Q: The target is a GIY-YIG domain-containing protein from Bacteria candidate phyla.

Target sequence: MHYVYLLLSSKKKWIYIGCTDDLKRRFLDHQKGKILSTKAYKPLCLTYYEAYLNKTDARTREIELKK

Starting nanobody, numbered sequentially along the chain: EVQLVESGGGLVQAGDSLRLSCTASGRTSGIIAMAWFRQAPGKEREFVSVINLKDGEPDYADSVRGRFSISADSAKNTVYLQMNSLKPEDTAVYYCAVEFAYYDYDFDYDSNEIHWGQGTQVTVSS

Predicted starting complex, target first:
Amino acid sequence: MHYVYLLLSSKKKWIYIGCTDDLKRRFLDHQKGKILSTKAYKPLCLTYYEAYLNKTDARTREIELKK
Amino acid sequence: EVQLVESGGGLVQAGDSLRLSCTASGRTSGIIAMAWFRQAPGKEREFVSVINLKDGEPDYADSVRGRFSISADSAKNTVYLQMNSLKPEDTAVYYCAVEFAYYDYDFDYDSNEIHWGQGTQVTVSS
């Protein structure tokens, strides 16, 4: 299963869009501050996700959302 | 491959200031954050400061907040760390780090890649 997800910052008006095959682990990585690009925007909230069987469909959707 | 060049380290007295810089060159497309970490003798490498290159938003470890200031020139892929009111406990090797945003075509991992510099020594004597 492949996930496209959206994080909101509680600190300021900012969004992050990502794609992963392990959403629980990836979100914990963000929360633990392991991702440098999002570290300054913690606390982060997982507000939206979509699940795809097909990796290509998830990637296509991620690109759409980043536009 | 990305090359990271750090400078500005040295020996100073407690209360002094130093300014570190780090320039990324070579393969620099996709750098989205630049950061400083440090490692004191016998300790694990610890986070010092980060700046998001998209909007310039900084963050700091609590131990340096209010004393250190990070800034960036994203057009030059250069990050600076202004270190004020230095203390002996700030003695460490300071490492520059950069994070790339990779759009992994395999999607096996949504992994951001981090590259490390060789480090610059900062020594603060009492």
């Amino acid at each position: 299963m492949h996930y496209v997800y959206l994080l909101l910052s509680s600190k300021k008006k900012w969004i992050y869009i990502g794609c992963t095959d392990d959403l629980k682990r990836r979100f914990l990585d963000h929360q633990k501050g392991k991702i440098l690009s999002t570290k300054a925007y913690k606390p982060l909230c997982l507000t939206y996700y979509e699940a795809y069987l097909n990796k290509t469909d998830a990637r296509t959707r991620e690109i759409e959302l980043k536009k | 491959e990305v090359q990271l060049v750090e400078s500005g380290g040295g020996l100073v007295q407690a209360g002094d200031s130093l300014r570190l810089s780090c320039t990324a060159s070579g393969r620099t497309s996709g750098i989205i954050a630049m950061a400083w970490f440090r490692q004191a003798p016998g300790k694990e490498r610890e986070f010092v400061s980060v700046i998001n290159l998209k909007d310039g938003e900084p963050d700091y470890a609590d131990s340096v907040r209010g004393r250190f200031s990070i800034s960036a020139d994203s057009a030059k892929n250069t990050v600076y760390l202004q270190m004020n009111s230095l203390k002996p406990e700030d003695t460490a090797v300071y490492y520059c780090a950069v994070e790339f945003a990779y759009y992994d075509y395999d999607f096996d991992y949504d992994s951001n890649e981090i590259h490390w510099g060789q480090g610059t020594q900062v020594t603060v004597s009492s």

A: Every structure and binding effect discussed here is computed, not measured.

Q: In what direction, if any, would N52F with S111D move binding to the target?

A: Downward, by prediction. The binder's N52, in CDR2, hydrogen-bonds to the backbone of target S37 and rests against target Y41, while S111 in CDR3 only grazes target R26. Phenylalanine cannot make that hydrogen bond, but the variant has no reliable pose, and either replacement could be responsible. The starting design remains the incumbent.

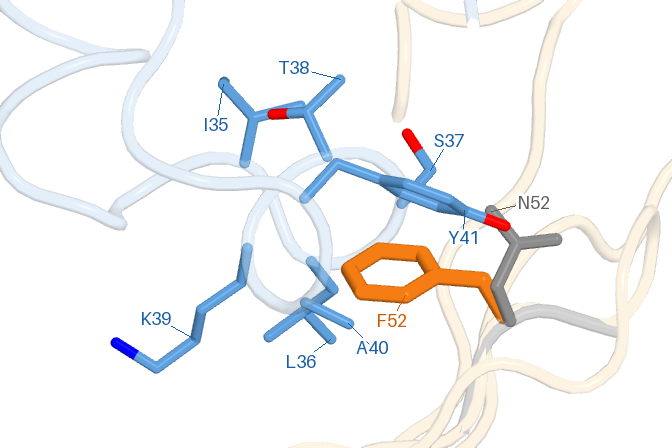
N52F laid onto the earlier pose near target S37 and Y41, with the old side chain gray, the new one orange and target residues blue. Each close-up shows one of several predicted models, with close polar atoms joined by dashes; the description keeps to bonds found in a majority of the models.

Q: How does the F107Y variant compare with the incumbent in affinity?

A: It is predicted to match it closely. The CDR3 phenylalanine brushes target K55 and R59, and tyrosine settles against R59. The added hydroxyl finds no evident partner, and F107 stays.

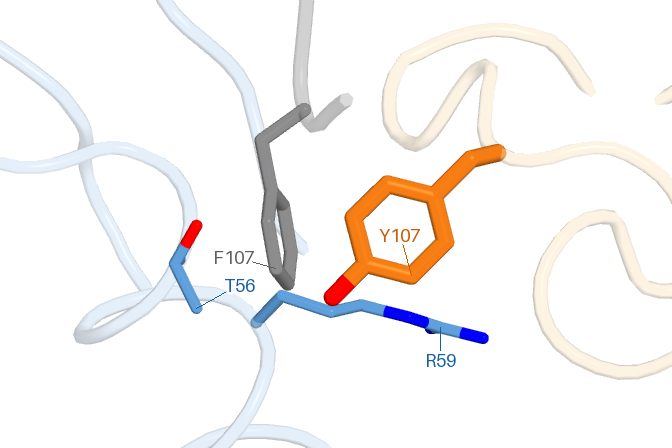
F107Y near target T56 and R59, with the old binder laid onto the new pose.

Q: Would the variant with A101E and N112F be preferred for engaging the target?

A: Yes, it is predicted to bind better and becomes the incumbent. In CDR3, A101 has no steady contact, whereas glutamate reaches target Y16 and hydrogen-bonds to it. N112 touches target I35, and phenylalanine adds R26, whose flat, charged end can suit an aromatic ring. Elsewhere, the binder's P58 backbone bonds to target K11, Y103 meets target R59, and D108 meets target K55. Neither replacement can take sole credit.

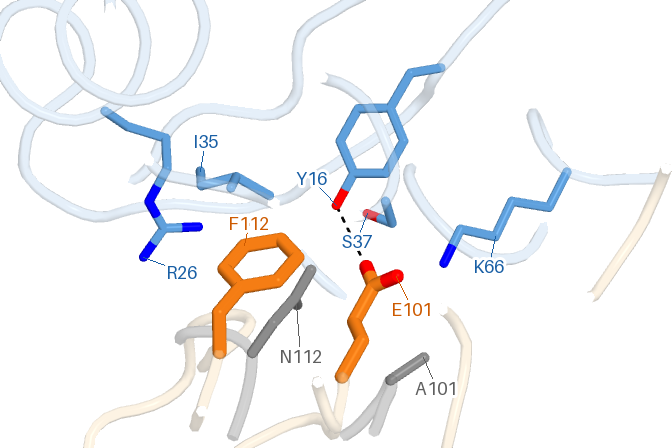
A101E and N112F with target Y16, R26, I35, S37 and K66.

Q: With A33G, is binding tightened or loosened?

A: Greatly loosened, the prediction suggests. A33 in CDR1 sits against target L36 and S37, and with glycine no dependable pose emerges. Losing the methyl group may leave a gap or make the backbone too flexible.

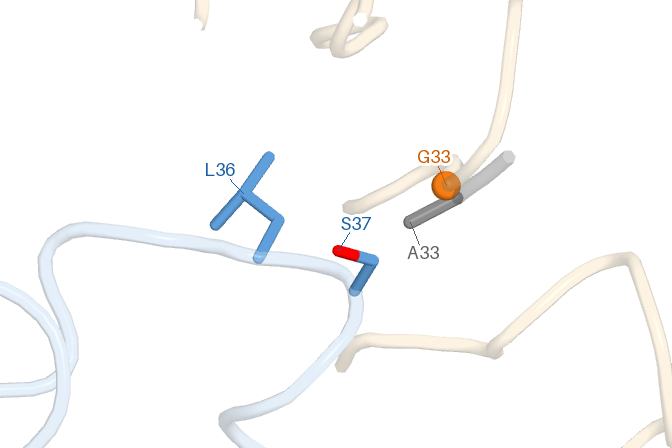
A33G beside target L36 and S37.

Q: Which way would A33I, D108V and F112H together move binding?

A: Sharply downward, as modelled, with no trustworthy pose. Isoleucine puts a branched chain where alanine meets target L36 and S37. Valine gives up D108's salt bridge to target K55, and histidine offers target R26 and I35 a more polar ring. Their effects cannot be separated.

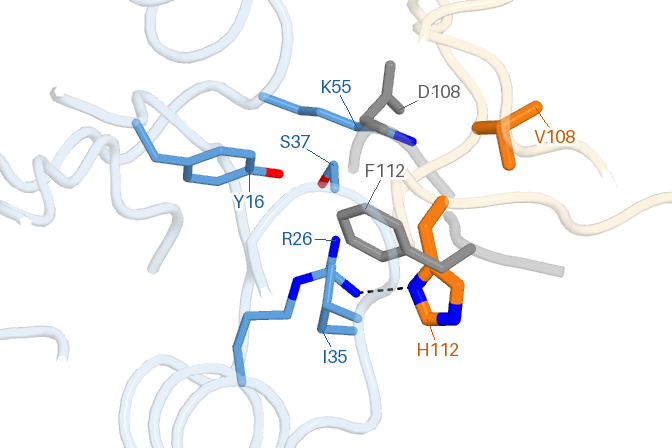
D108V and F112H with target Y16, R26, I35, S37 and K55.

Q: How does the variant with E57D and F112I compare with the incumbent?

A: Its predicted affinity falls short. E57 in CDR2 forms salt bridges with target K11 and K12; the shorter aspartate keeps K12 and hydrogen-bonds to target Y41. Isoleucine at 112 holds target I35 but trades R26 for D29 and K34. The pose shifts, and the binder's E101 leaves target Y16 to pair with K66, close to the like-charged E62. Either replacement could drive this rearrangement.

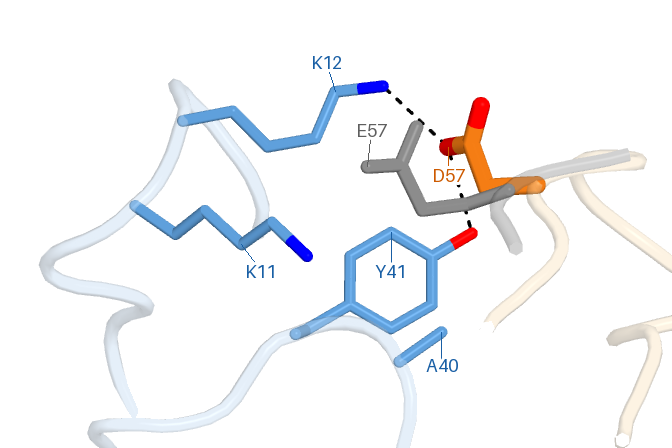
E57D with target K11, K12, A40 and Y41.

Q: Would a variant carrying N52D, E57P and F112M be preferred?

A: No, the incumbent is expected to bind far better. Aspartate lacks the hydrogen-bond donor that N52 can offer the target's S37 backbone, proline cannot pair with target K11 and K12, and methionine removes the ring beside target R26. With no credible pose, each is only a possible cause.

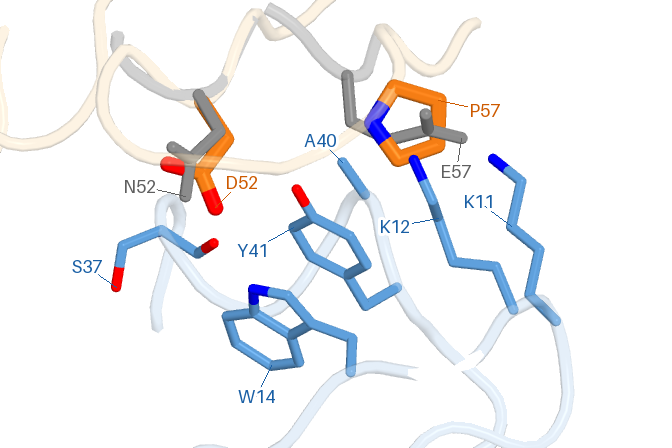
N52D and E57P laid onto the earlier pose near target K11, K12, S37 and Y41.

Q: Does A35S tighten or loosen binding?

A: It loosens it greatly in the prediction, and the pose becomes uncertain. The binder's A35 only just reaches target L36, so its contacts hardly explain the loss. A hydroxyl may be unwelcome beside that leucine, or may disturb the nanobody's own packing.

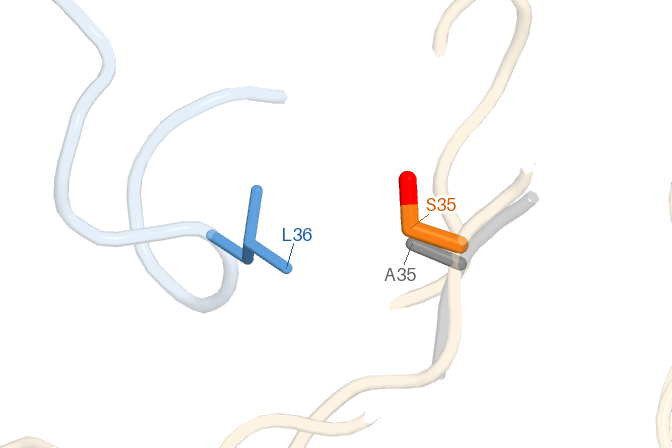
A35S beside target L36.

Q: In what direction would Y109D with D110Y move binding?

A: Steeply downward, by computation, leaving no reliable pose. Y109 in CDR3 lies against target T20 and D21, where aspartate would bring like charges together. D110 hydrogen-bonds to the backbone of target C19, on a strand, and its own backbone bonds to target R26. Although D110 sits near the negative target E62, a bulky tyrosine could disrupt this close fit.

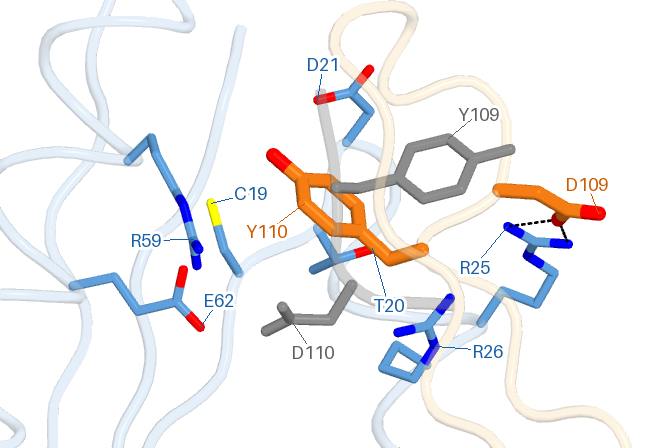
Y109D and D110Y with target C19, T20, D21, R26 and E62.

Q: How does F112L compare with the incumbent in affinity?

A: It is predicted to fall far short. Leucine keeps target I35 and picks up K34, but loses R26. The binder's E101 again leaves target Y16 for K66, and P58 loses its bond to target K11. Since this is a lone replacement, hydrophobicity at 112 appears insufficient; the ring's shape probably helps seat the binder.

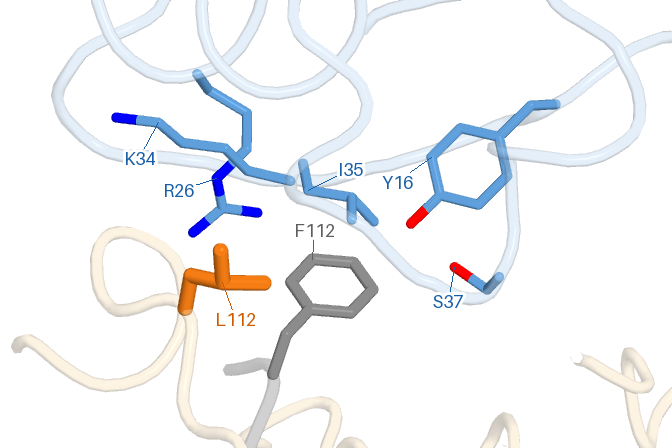
F112L with target Y16, R26, K34, I35 and S37.

Q: Would E99F be preferred for engaging the target?

A: No, the incumbent is predicted to bind much better. E99 in CDR3 lies against target I35 and L36, and hydrogen-bonds to the L36 and S37 backbone and the S37 side chain. Phenylalanine yields no convincing pose. Despite its greasy side chains, this target loop seems to need a partner for its polar groups.

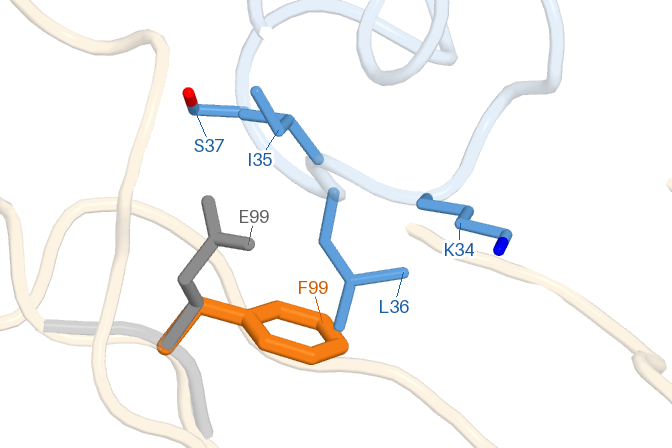
E99F laid onto the earlier pose near target K34, I35, L36 and S37.

Q: With Y109T and F112Y, is binding tightened or loosened?

A: Loosened considerably, as modelled. Threonine loses the tyrosine's hold on target T20 and D21. Y112 keeps target R26 and I35 and adds a hydrogen bond to D29, yet the pose shifts, breaking the binder's links to target K11 and Y16. The shorter 109 or the new hydroxyl at 112 could be the cause.

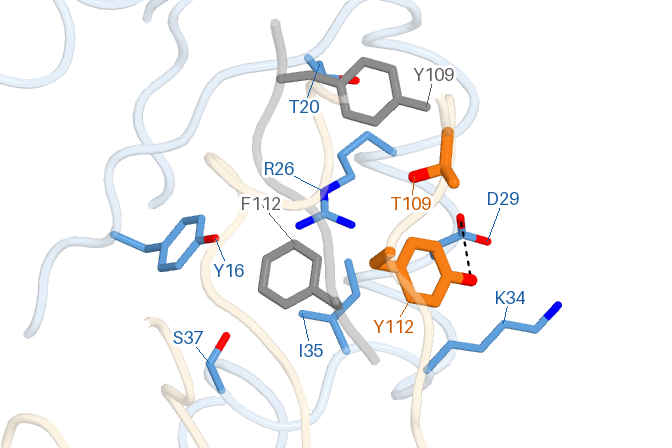
Y109T and F112Y with target Y16, T20, R26, D29 and I35.

Q: Which way would D108G move binding?

A: Strongly upward in the prediction, making this the incumbent. The salt bridge from D108 to target K55 disappears, but the glycine backbone hydrogen-bonds to target H2, and the backbones of binder Y105 and D106 now bond to K55. Glycine probably lets CDR3 bend closer to the target, which seems worth more than the charge pair.

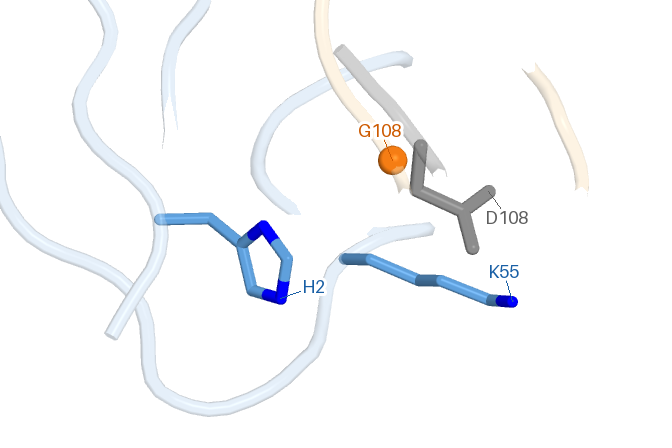
D108G with target H2 and K55.

Q: How does the variant with A33Y, D55G and Y103N compare?

A: Its computed affinity falls far below the incumbent's, with no settled pose. Tyrosine may crowd target L36 and S37, glycine removes the hydrogen bond from binder D55 to target Y41, and asparagine replaces the ring against target R59. Crowding would fit the A33I variant too, though neither isolates it.

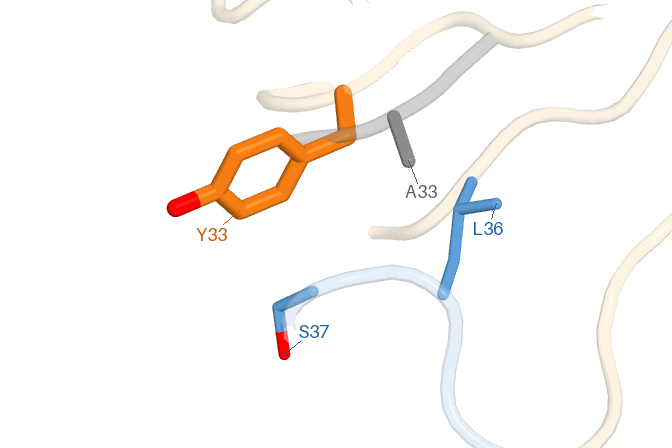
A33Y beside target L36 and S37.

Q: Would P58N, D59E and Y109Q together be preferred?

A: No, the incumbent is expected to bind far better. In CDR2, N58 keeps the backbone bond to target K11, and E59 still touches target A40. Q109 hydrogen-bonds to target T20 but loses D21, while the binder's D110 stops resting against target C19. The contacts point toward 109, though losing proline's rigidity could also matter.

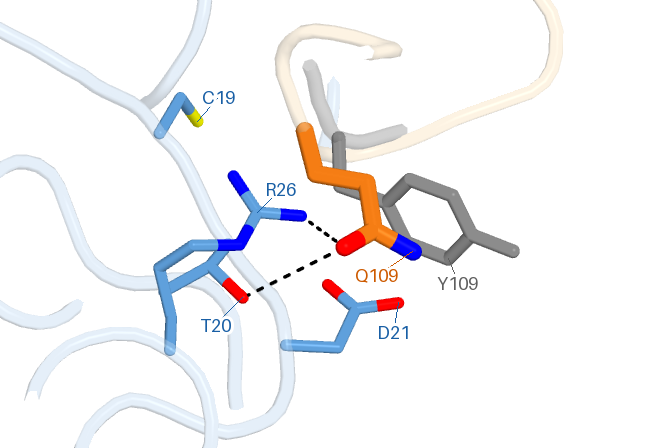
Y109Q with target C19, T20, D21 and R26.

Q: With I32A, N52H and D106K, is binding tightened or loosened?

A: Tightened, according to the prediction, and these replacements carry forward. A32 in CDR1 still touches target S37. H52 stays against target Y41 but gives up the bond to the S37 backbone, so that bond is dispensable here. K106 keeps its backbone bond to target K55 despite the reversed charge. Binder V50 gains target A40 and F112 gains S37, while A33 loses S37. This modest repacking does not reveal which replacement helps.

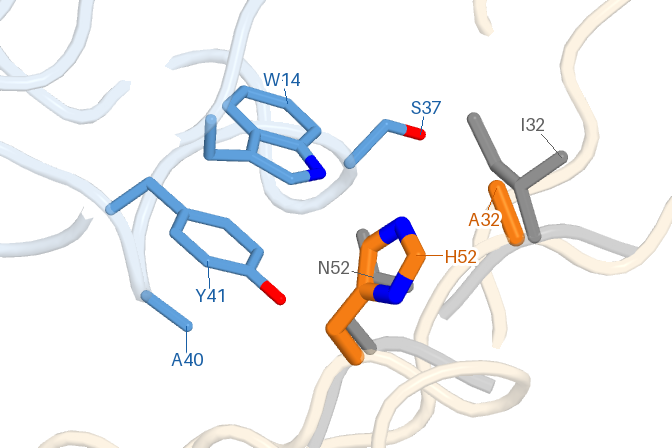
I32A and N52H with target W14, S37, A40 and Y41.

Q: Which design comes out best overall?

A: The one carrying I32A, N52H, A101E, D106K, D108G and N112F. It has a confidently modelled interface and is predicted to bind far better than the start.

Final sequence: EVQLVESGGGLVQAGDSLRLSCTASGRTSGIAAMAWFRQAPGKEREFVSVIHLKDGEPDYADSVRGRFSISADSAKNTVYLQMNSLKPEDTAVYYCAVEFEYYDYKFGYDSFEIHWGQGTQVTVSS

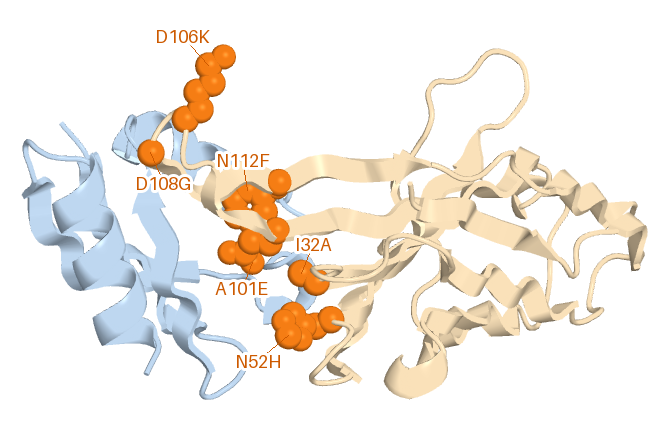
The whole final complex, with the target pale blue, the binder pale orange and side chains that differ from the start as orange spheres.

Q: What does this target want from a binder?

A: The predictions favor a close fit around the target's I35, L36 and S37 loop, with alanine at binder positions 33 and 35, glutamate at 99 for hydrogen bonds, and phenylalanine at 112, which also reaches target R26. They favor glycine at 108, with the nearby backbone meeting target K55.

With less certainty, since these positions change only in combination, they favor E57 against target K11 and K12, D55 and H52 by target Y41, E101 at target Y16, Y103 on target R59, and Y109 and D110 along target C19 to D21.

The replacements to avoid, on these predictions, are glycine and probably bulky residues at 33, serine at 35, phenylalanine at 99 and leucine at 112. Every variant that removes Y109 or F112 also fares worse, even when it gains a hydrogen bond or salt bridge.